An exposed valine, lying on a strand beside an aspartate and a cysteine, marked the center of this site on a pyridoxamine 5'-phosphate oxidase N-terminal domain-containing protein from Actinomycetota. An 86-residue minibinder met that surface with its second and third helices. Every structure and outcome here reflects how a structure prediction model saw the interface, and none was measured in a lab.

Target sequence: MTPALAASAFDSLRLDAVPDQEALRRAYELPSDAAVRKQMTELTEQTRRLIGCSSLVLVASVDAEGNCDVSPRGGPAGFVAVLDARTVAIPDATGNKRLDTLQNVIATGRAGLLFVIPGRTTTLRVNGRACVSTRPELLSQLTAVGKPPASALVLGIEEVYPHCPRRCCAAGPGSPSSGCPRTPSPPPPR

Starting binder and first baseline: GVQSLMNRVKRKLRRFKAGHPRPAKLLNQMLETLDYLQPNFKGDETEEDVKEVLREVFRVFLEMMAEAGLPEGVELGRQLEEVMNN

Backbone model:
Amino acid sequence: MTPALAASAFDSLRLDAVPDQEALRRAYELPSDAAVRKQMTELTEQTRRLIGCSSLVLVASVDAEGNCDVSPRGGPAGFVAVLDARTVAIPDATGNKRLDTLQNVIATGRAGLLFVIPGRTTTLRVNGRACVSTRPELLSQLTAVGKPPASALVLGIEEVYPHCPRRCCAAGPGSPSSGCPRTPSPPPPR
Amino acid sequence: GVQSLMNRVKRKLRRFKAGHPRPAKLLNQMLETLDYLQPNFKGDETEEDVKEVLREVFRVFLEMMAEAGLPEGVELGRQLEEVMNN
Repeated sequence: MTPALAASAFDSLRLDAVPDQEALRRAYELPSDAAVRKQMTELTEQTRRLIGCSSLVLVASVDAEGNCDVSPRGGPAGFVAVLDARTVAIPDATGNKRLDTLQNVIATGRAGLLFVIPGRTTTLRVNGRACVSTRPELLSQLTAVGKPPASALVLGIEEVYPHCPRRCCAAGPGSPSSGCPRTPSPPPPR
Repeated sequence: GVQSLMNRVKRKLRRFKAGHPRPAKLLNQMLETLDYLQPNFKGDETEEDVKEVLREVFRVFLEMMAEAGLPEGVELGRQLEEVMNN
């Protein structure tokens, strides 16, 4: 093979090379950059379903001095309300018991959430801006123990990170919050 | 199995708390979180799947310890991984 032929082969292949990252994504049938950003900044049907299955959320907050609090909050599955694709509300049914968390949110306006589904290995991290609300029409939607809570921690979503170990991240076939899939165990190898 | 793993993790947290007073609030909240989780594991979960959930839970607390300037979180993270791998 002559050097001119080798140089010609590269020149020939370069003429129809993949021109940019969007073309590469299309060739692999990957989501666009805009679709990826949306999945990371808003709830999807899958992540709304995960919240609807969750009976435990960890609420992380800091005060103005940097002191940290991580408060576990429990209730019936779906006790955290999804108000829209970028907003969730967590009832404070005990009022007095978790004041550190509410005080931190008032002081710093931010919180981090980890939704855990006991009995499942999938978790969901949701971070963003936060505030405390006592608005009656909001509290009437939140029935952690069958009556309105004293307040609600409202989170405006900025980041969403589902975590599904191994093969359990696939979208569940489940119906609304009452149809939560159980933690799948893979079959034993044959 | 899973219950033994959870008990070993709780025991490690109690011992670590006894020797490290500064992160005690966060360590108590870790223990409270595990008290919520443990009875809800039904016994059909693999130990490795439960470890992945625990790592996500631990990450939240260890990140908050780092944010609070509590260097004890580094050693705690190492000891928790050691317990889970035994």

## Variant 1: F41L

Binder F41, in the loop after helix 2, rested against target G119. Leucine there was predicted to be deleterious. It only grazed target P118 and G119, and binder L37 lost target L56, suggesting that the larger ring helped seat this end of the helix.

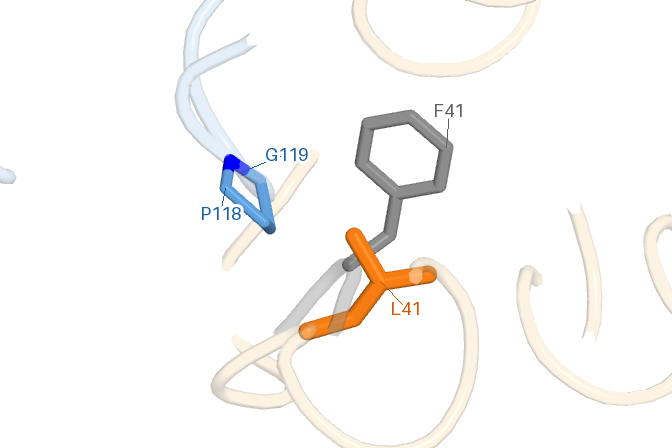
F41L beside target P118 and G119, with the old side chain in gray, the new one in orange and target residues in blue. Only one of the repeated predictions is pictured each time, with dashes for its possible hydrogen bonds; the text goes by what most predictions agree on, which may be fewer bonds.

## Variant 2: M64Q

On binder helix 3, M64 lay across target A60, S61, C68 and the central valine, V70. The glutamine variant underperformed in silico. It still reached A60, C68 and V70, but a polar amide probably suited this largely nonpolar patch less well.

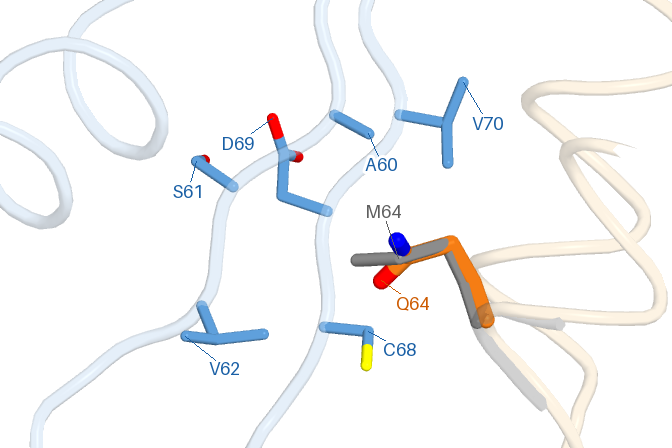
M64Q with target A60, S61, C68 and V70.

## Variant 3: V57M

This substitution lengthened binder V57, which sat against target L58 from helix 3. The result was expected to be a much weaker binder. No reliable bound arrangement emerged, perhaps because a space fitted to valine could not take methionine.

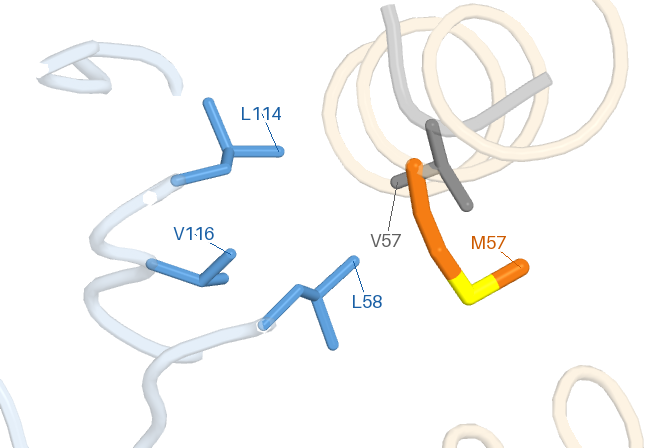
V57M near target L58, L114 and V116.

## Variant 4: L26R

Binder L26, on helix 2, touched target C68, D69 and V70. Arginine was predicted to be strongly deleterious, and the binder could not be placed with confidence. Pressing a charged group against the strand may have cost more than pairing with D69 could repay.

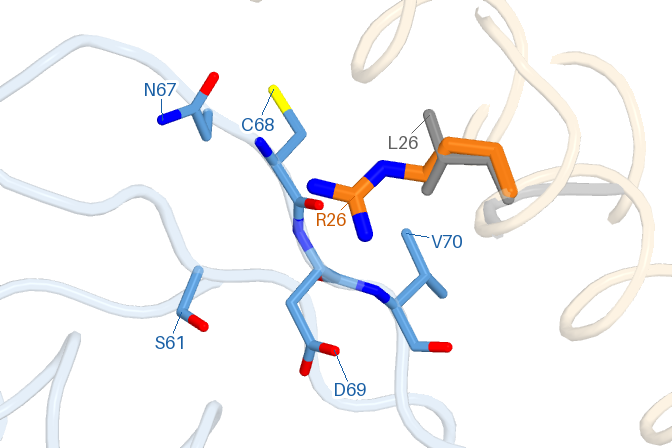
L26R overlaid on the earlier design's pose, by target C68, D69 and V70.

## Variant 5: Q29K

From helix 2, binder Q29 hydrogen-bonded to target D69 and the backbone of V70, while also leaning on that valine. With lysine, the design underperformed in silico. K29 formed a salt bridge with target D69 and a hydrogen bond to S71, but the backbone bond disappeared, as did binder K25's bridge to D69. Glutamine's amide, which both donates and accepts hydrogen bonds, likely matched the strand better.

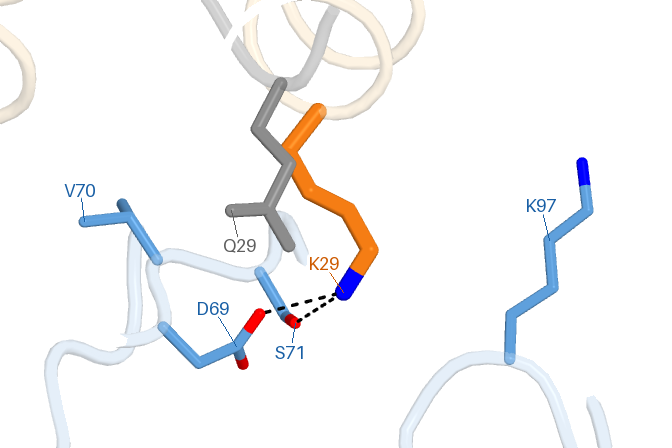
Q29K with target D69, V70 and S71.

## Variant 6: E56L

Leucine replaced binder E56, a helix 3 residue lying against target H163. A far weaker binder was predicted. The complex was too uncertain to read contacts from, though losing an acid near target H163 and R125 was a plausible cause.

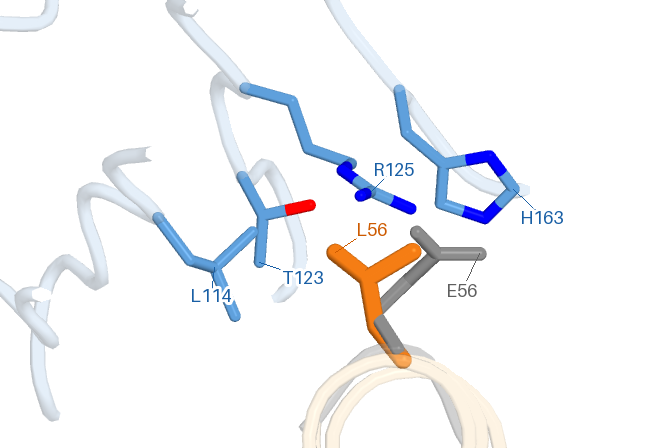
E56L superimposed on the earlier design's pose, near target T123, R125 and H163.

## Variant 7: T46N

Binder T46, in the loop before helix 3, had no consistent contact with the target. Asparagine outperformed it in silico by a wide margin, and T46N entered the baseline. N46 merely brushed target R167, and binder Y36 picked up target G74. These small changes did not explain so large a gain.

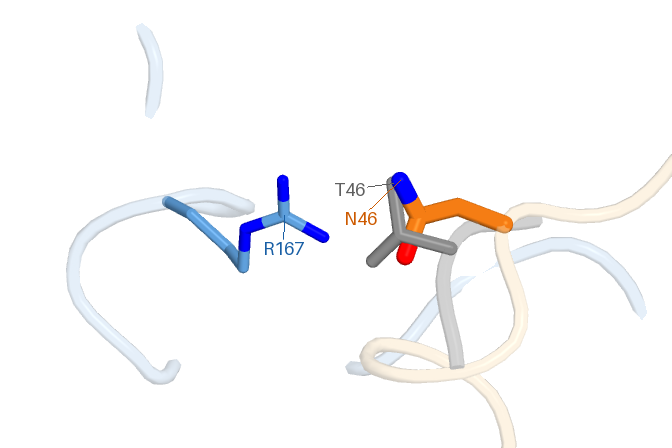
T46N and target R167.

## Variant 8: Q29H

In the new baseline, binder Q29 still hydrogen-bonded to target D69 and the V70 backbone. Histidine was predicted to be highly deleterious. It gave no trustworthy pose, possibly because a rigid ring could not put its polar atoms where the amide had.

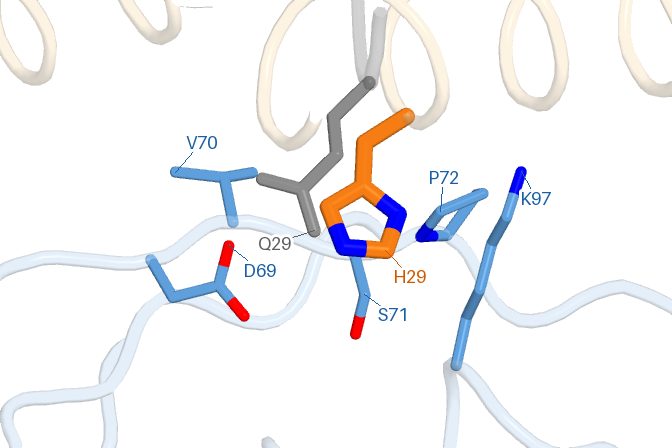
Q29H among target D69, V70, S71 and P72.

## Variant 9: M64L

Binder M64, now touching target A60, C68 and V70, was exchanged for another hydrophobic residue. The leucine variant underperformed severely in silico, with no dependable placement on the target. Taken with M64Q, this suggested that the patch needed methionine's unbranched reach as well as its nonpolar character.

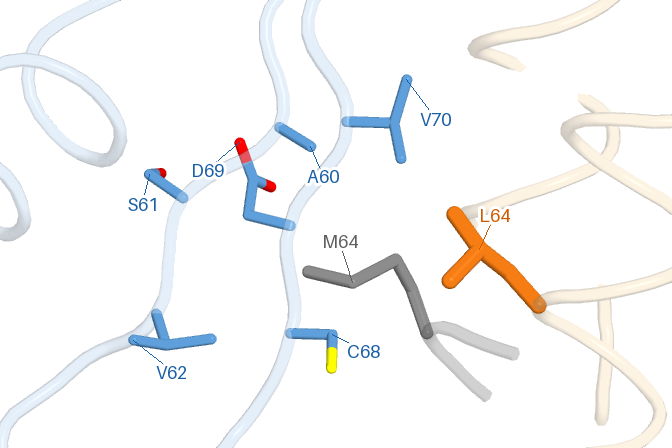
M64L facing target A60, C68 and V70.

## Variant 10: Y36M

Binder Y36, on helix 2, contacted target S55, L56 and G74 and hydrogen-bonded to the S55 backbone. Methionine was predicted to be beneficial and was carried forward with T46N. M36 gave up the hydrogen bond and settled against target L56, P72 and R73, where a flexible chain may have fitted more closely than a ring.

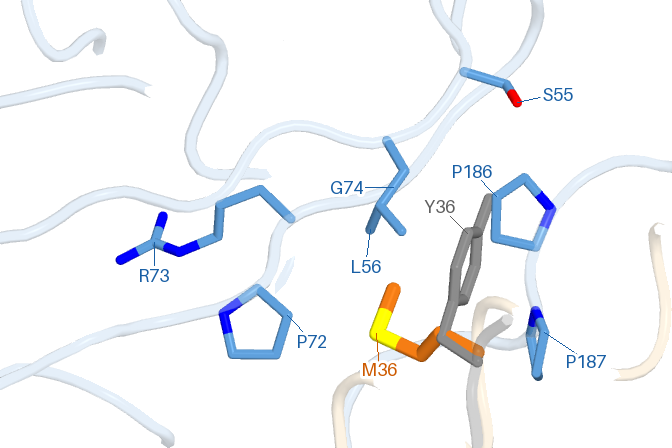
Y36M with target S55, L56, P72, R73 and G74.

## Variant 11: E67K

This substitution reversed the charge of binder E67, which touched target C68 from helix 3. It came out neutral in the prediction and was not kept. Lysine preserved the C68 contact, so the sign of the charge seemed to matter little.

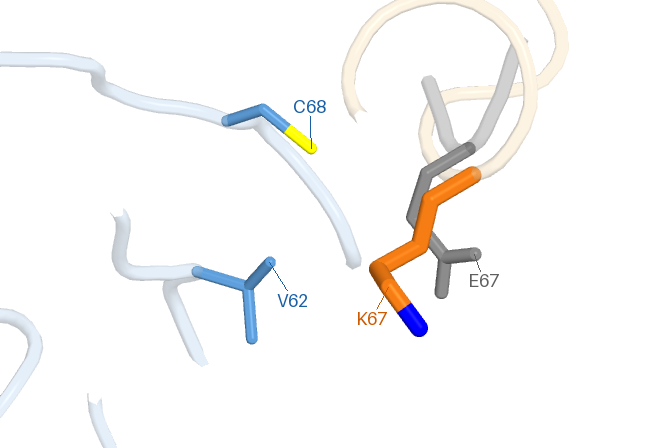
E67K next to target V62 and C68.

## Variant 12: E67D

Aspartate kept the charge of binder E67 while shortening the side chain that met target C68. This variant was expected to bind much more weakly than the baseline. Neither D67 nor its binder neighbor A68 held on to C68. Since lysine had been tolerated, length probably mattered, and aspartate's low helix propensity may have contributed.

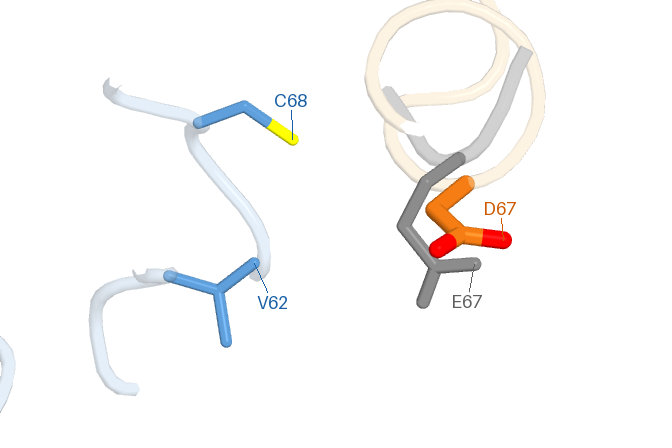
E67D with target V62 and C68.

## Variant 13: P39A

Binder P39 sat late in helix 2 without a lasting target contact. Alanine was predicted to be neutral, so proline stayed. A39 did not engage the target either, which would account for the indifference.

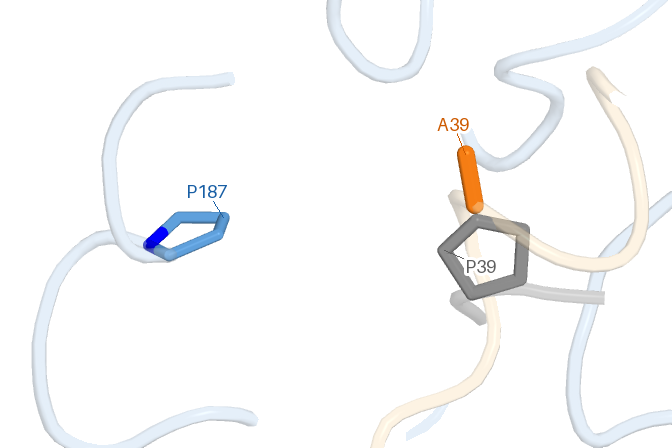
P39A and target P187.

## Variant 14: D49E

Early in helix 3, binder D49 touched target T121 and formed a salt bridge with R167. Glutamate underperformed the baseline in silico. It retained T121 but lost the bridge, presumably because the extra methylene moved the carboxylate out of position.

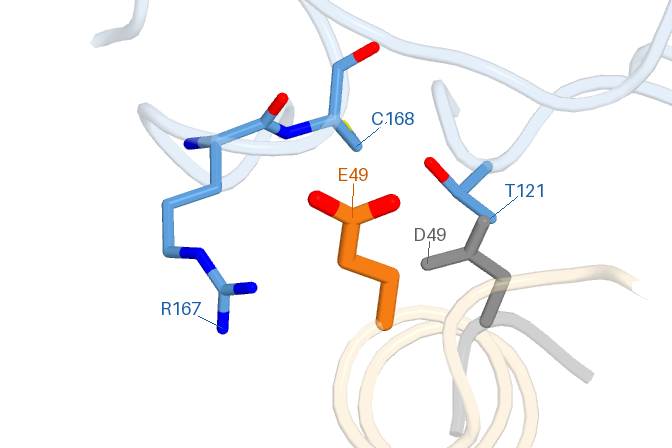
D49E near target T121 and R167.

## Variant 15: N40I

At the end of helix 2, binder N40 lay against target P118. The isoleucine variant was expected to be a stronger binder and became the baseline. I40 kept P118 and added target T183 and P186, while binder V53 gained target T122 and T123. A nonpolar side chain likely suited these proline-rich loops better than an amide.

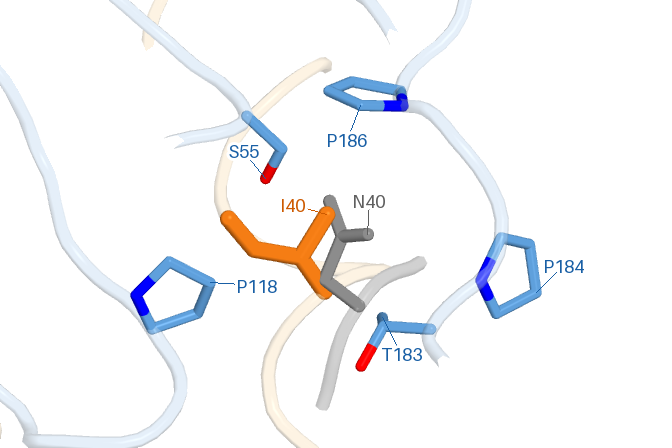
N40I with target P118, T183 and P186.

## The best design and what the target favored

The best design was T46N/Y36M/N40I, which far outperformed the start in silico and had a confidently predicted interface.

Final sequence: GVQSLMNRVKRKLRRFKAGHPRPAKLLNQMLETLDMLQPIFKGDENEEDVKEVLREVFRVFLEMMAEAGLPEGVELGRQLEEVMNN

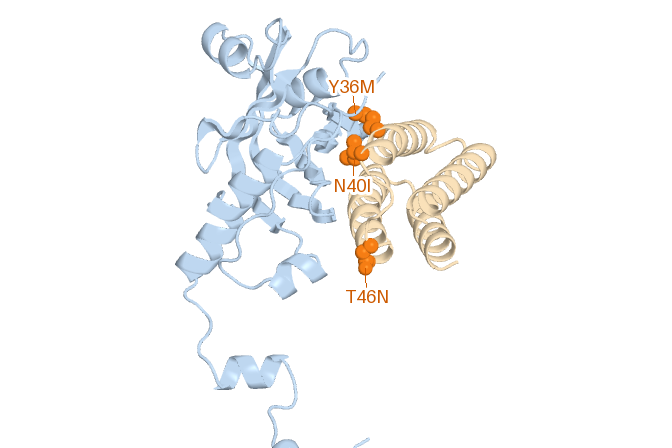
The final complex, with the target in pale blue, the binder in pale orange and the T46N/Y36M/N40I side chains as orange spheres.

The predictions favored a closely fitted nonpolar face over the target's strands: binder M64, V60 and F61 around target V70, L26 at target C68, and a compact V57 on target L58. Farther along, they preferred flexible methionine at binder position 36 and isoleucine at 40, both against target prolines. Asparagine at 46 was also favored, for unclear reasons.

Among the binder's polar residues, the predictions favored Q29 for bonding to the target strand, D49 for pairing with target R167, E56 beside target H163, and a long side chain of either charge at 67. Binder K25, E32 and E63 supplied further salt bridges but were never varied. The binder changes to avoid, as modelled, were a positive charge at 26, replacing the amide at 29, lengthening 49 or 57, shrinking 41 or 67, leucine at 56, and a polar or branched substitute for M64.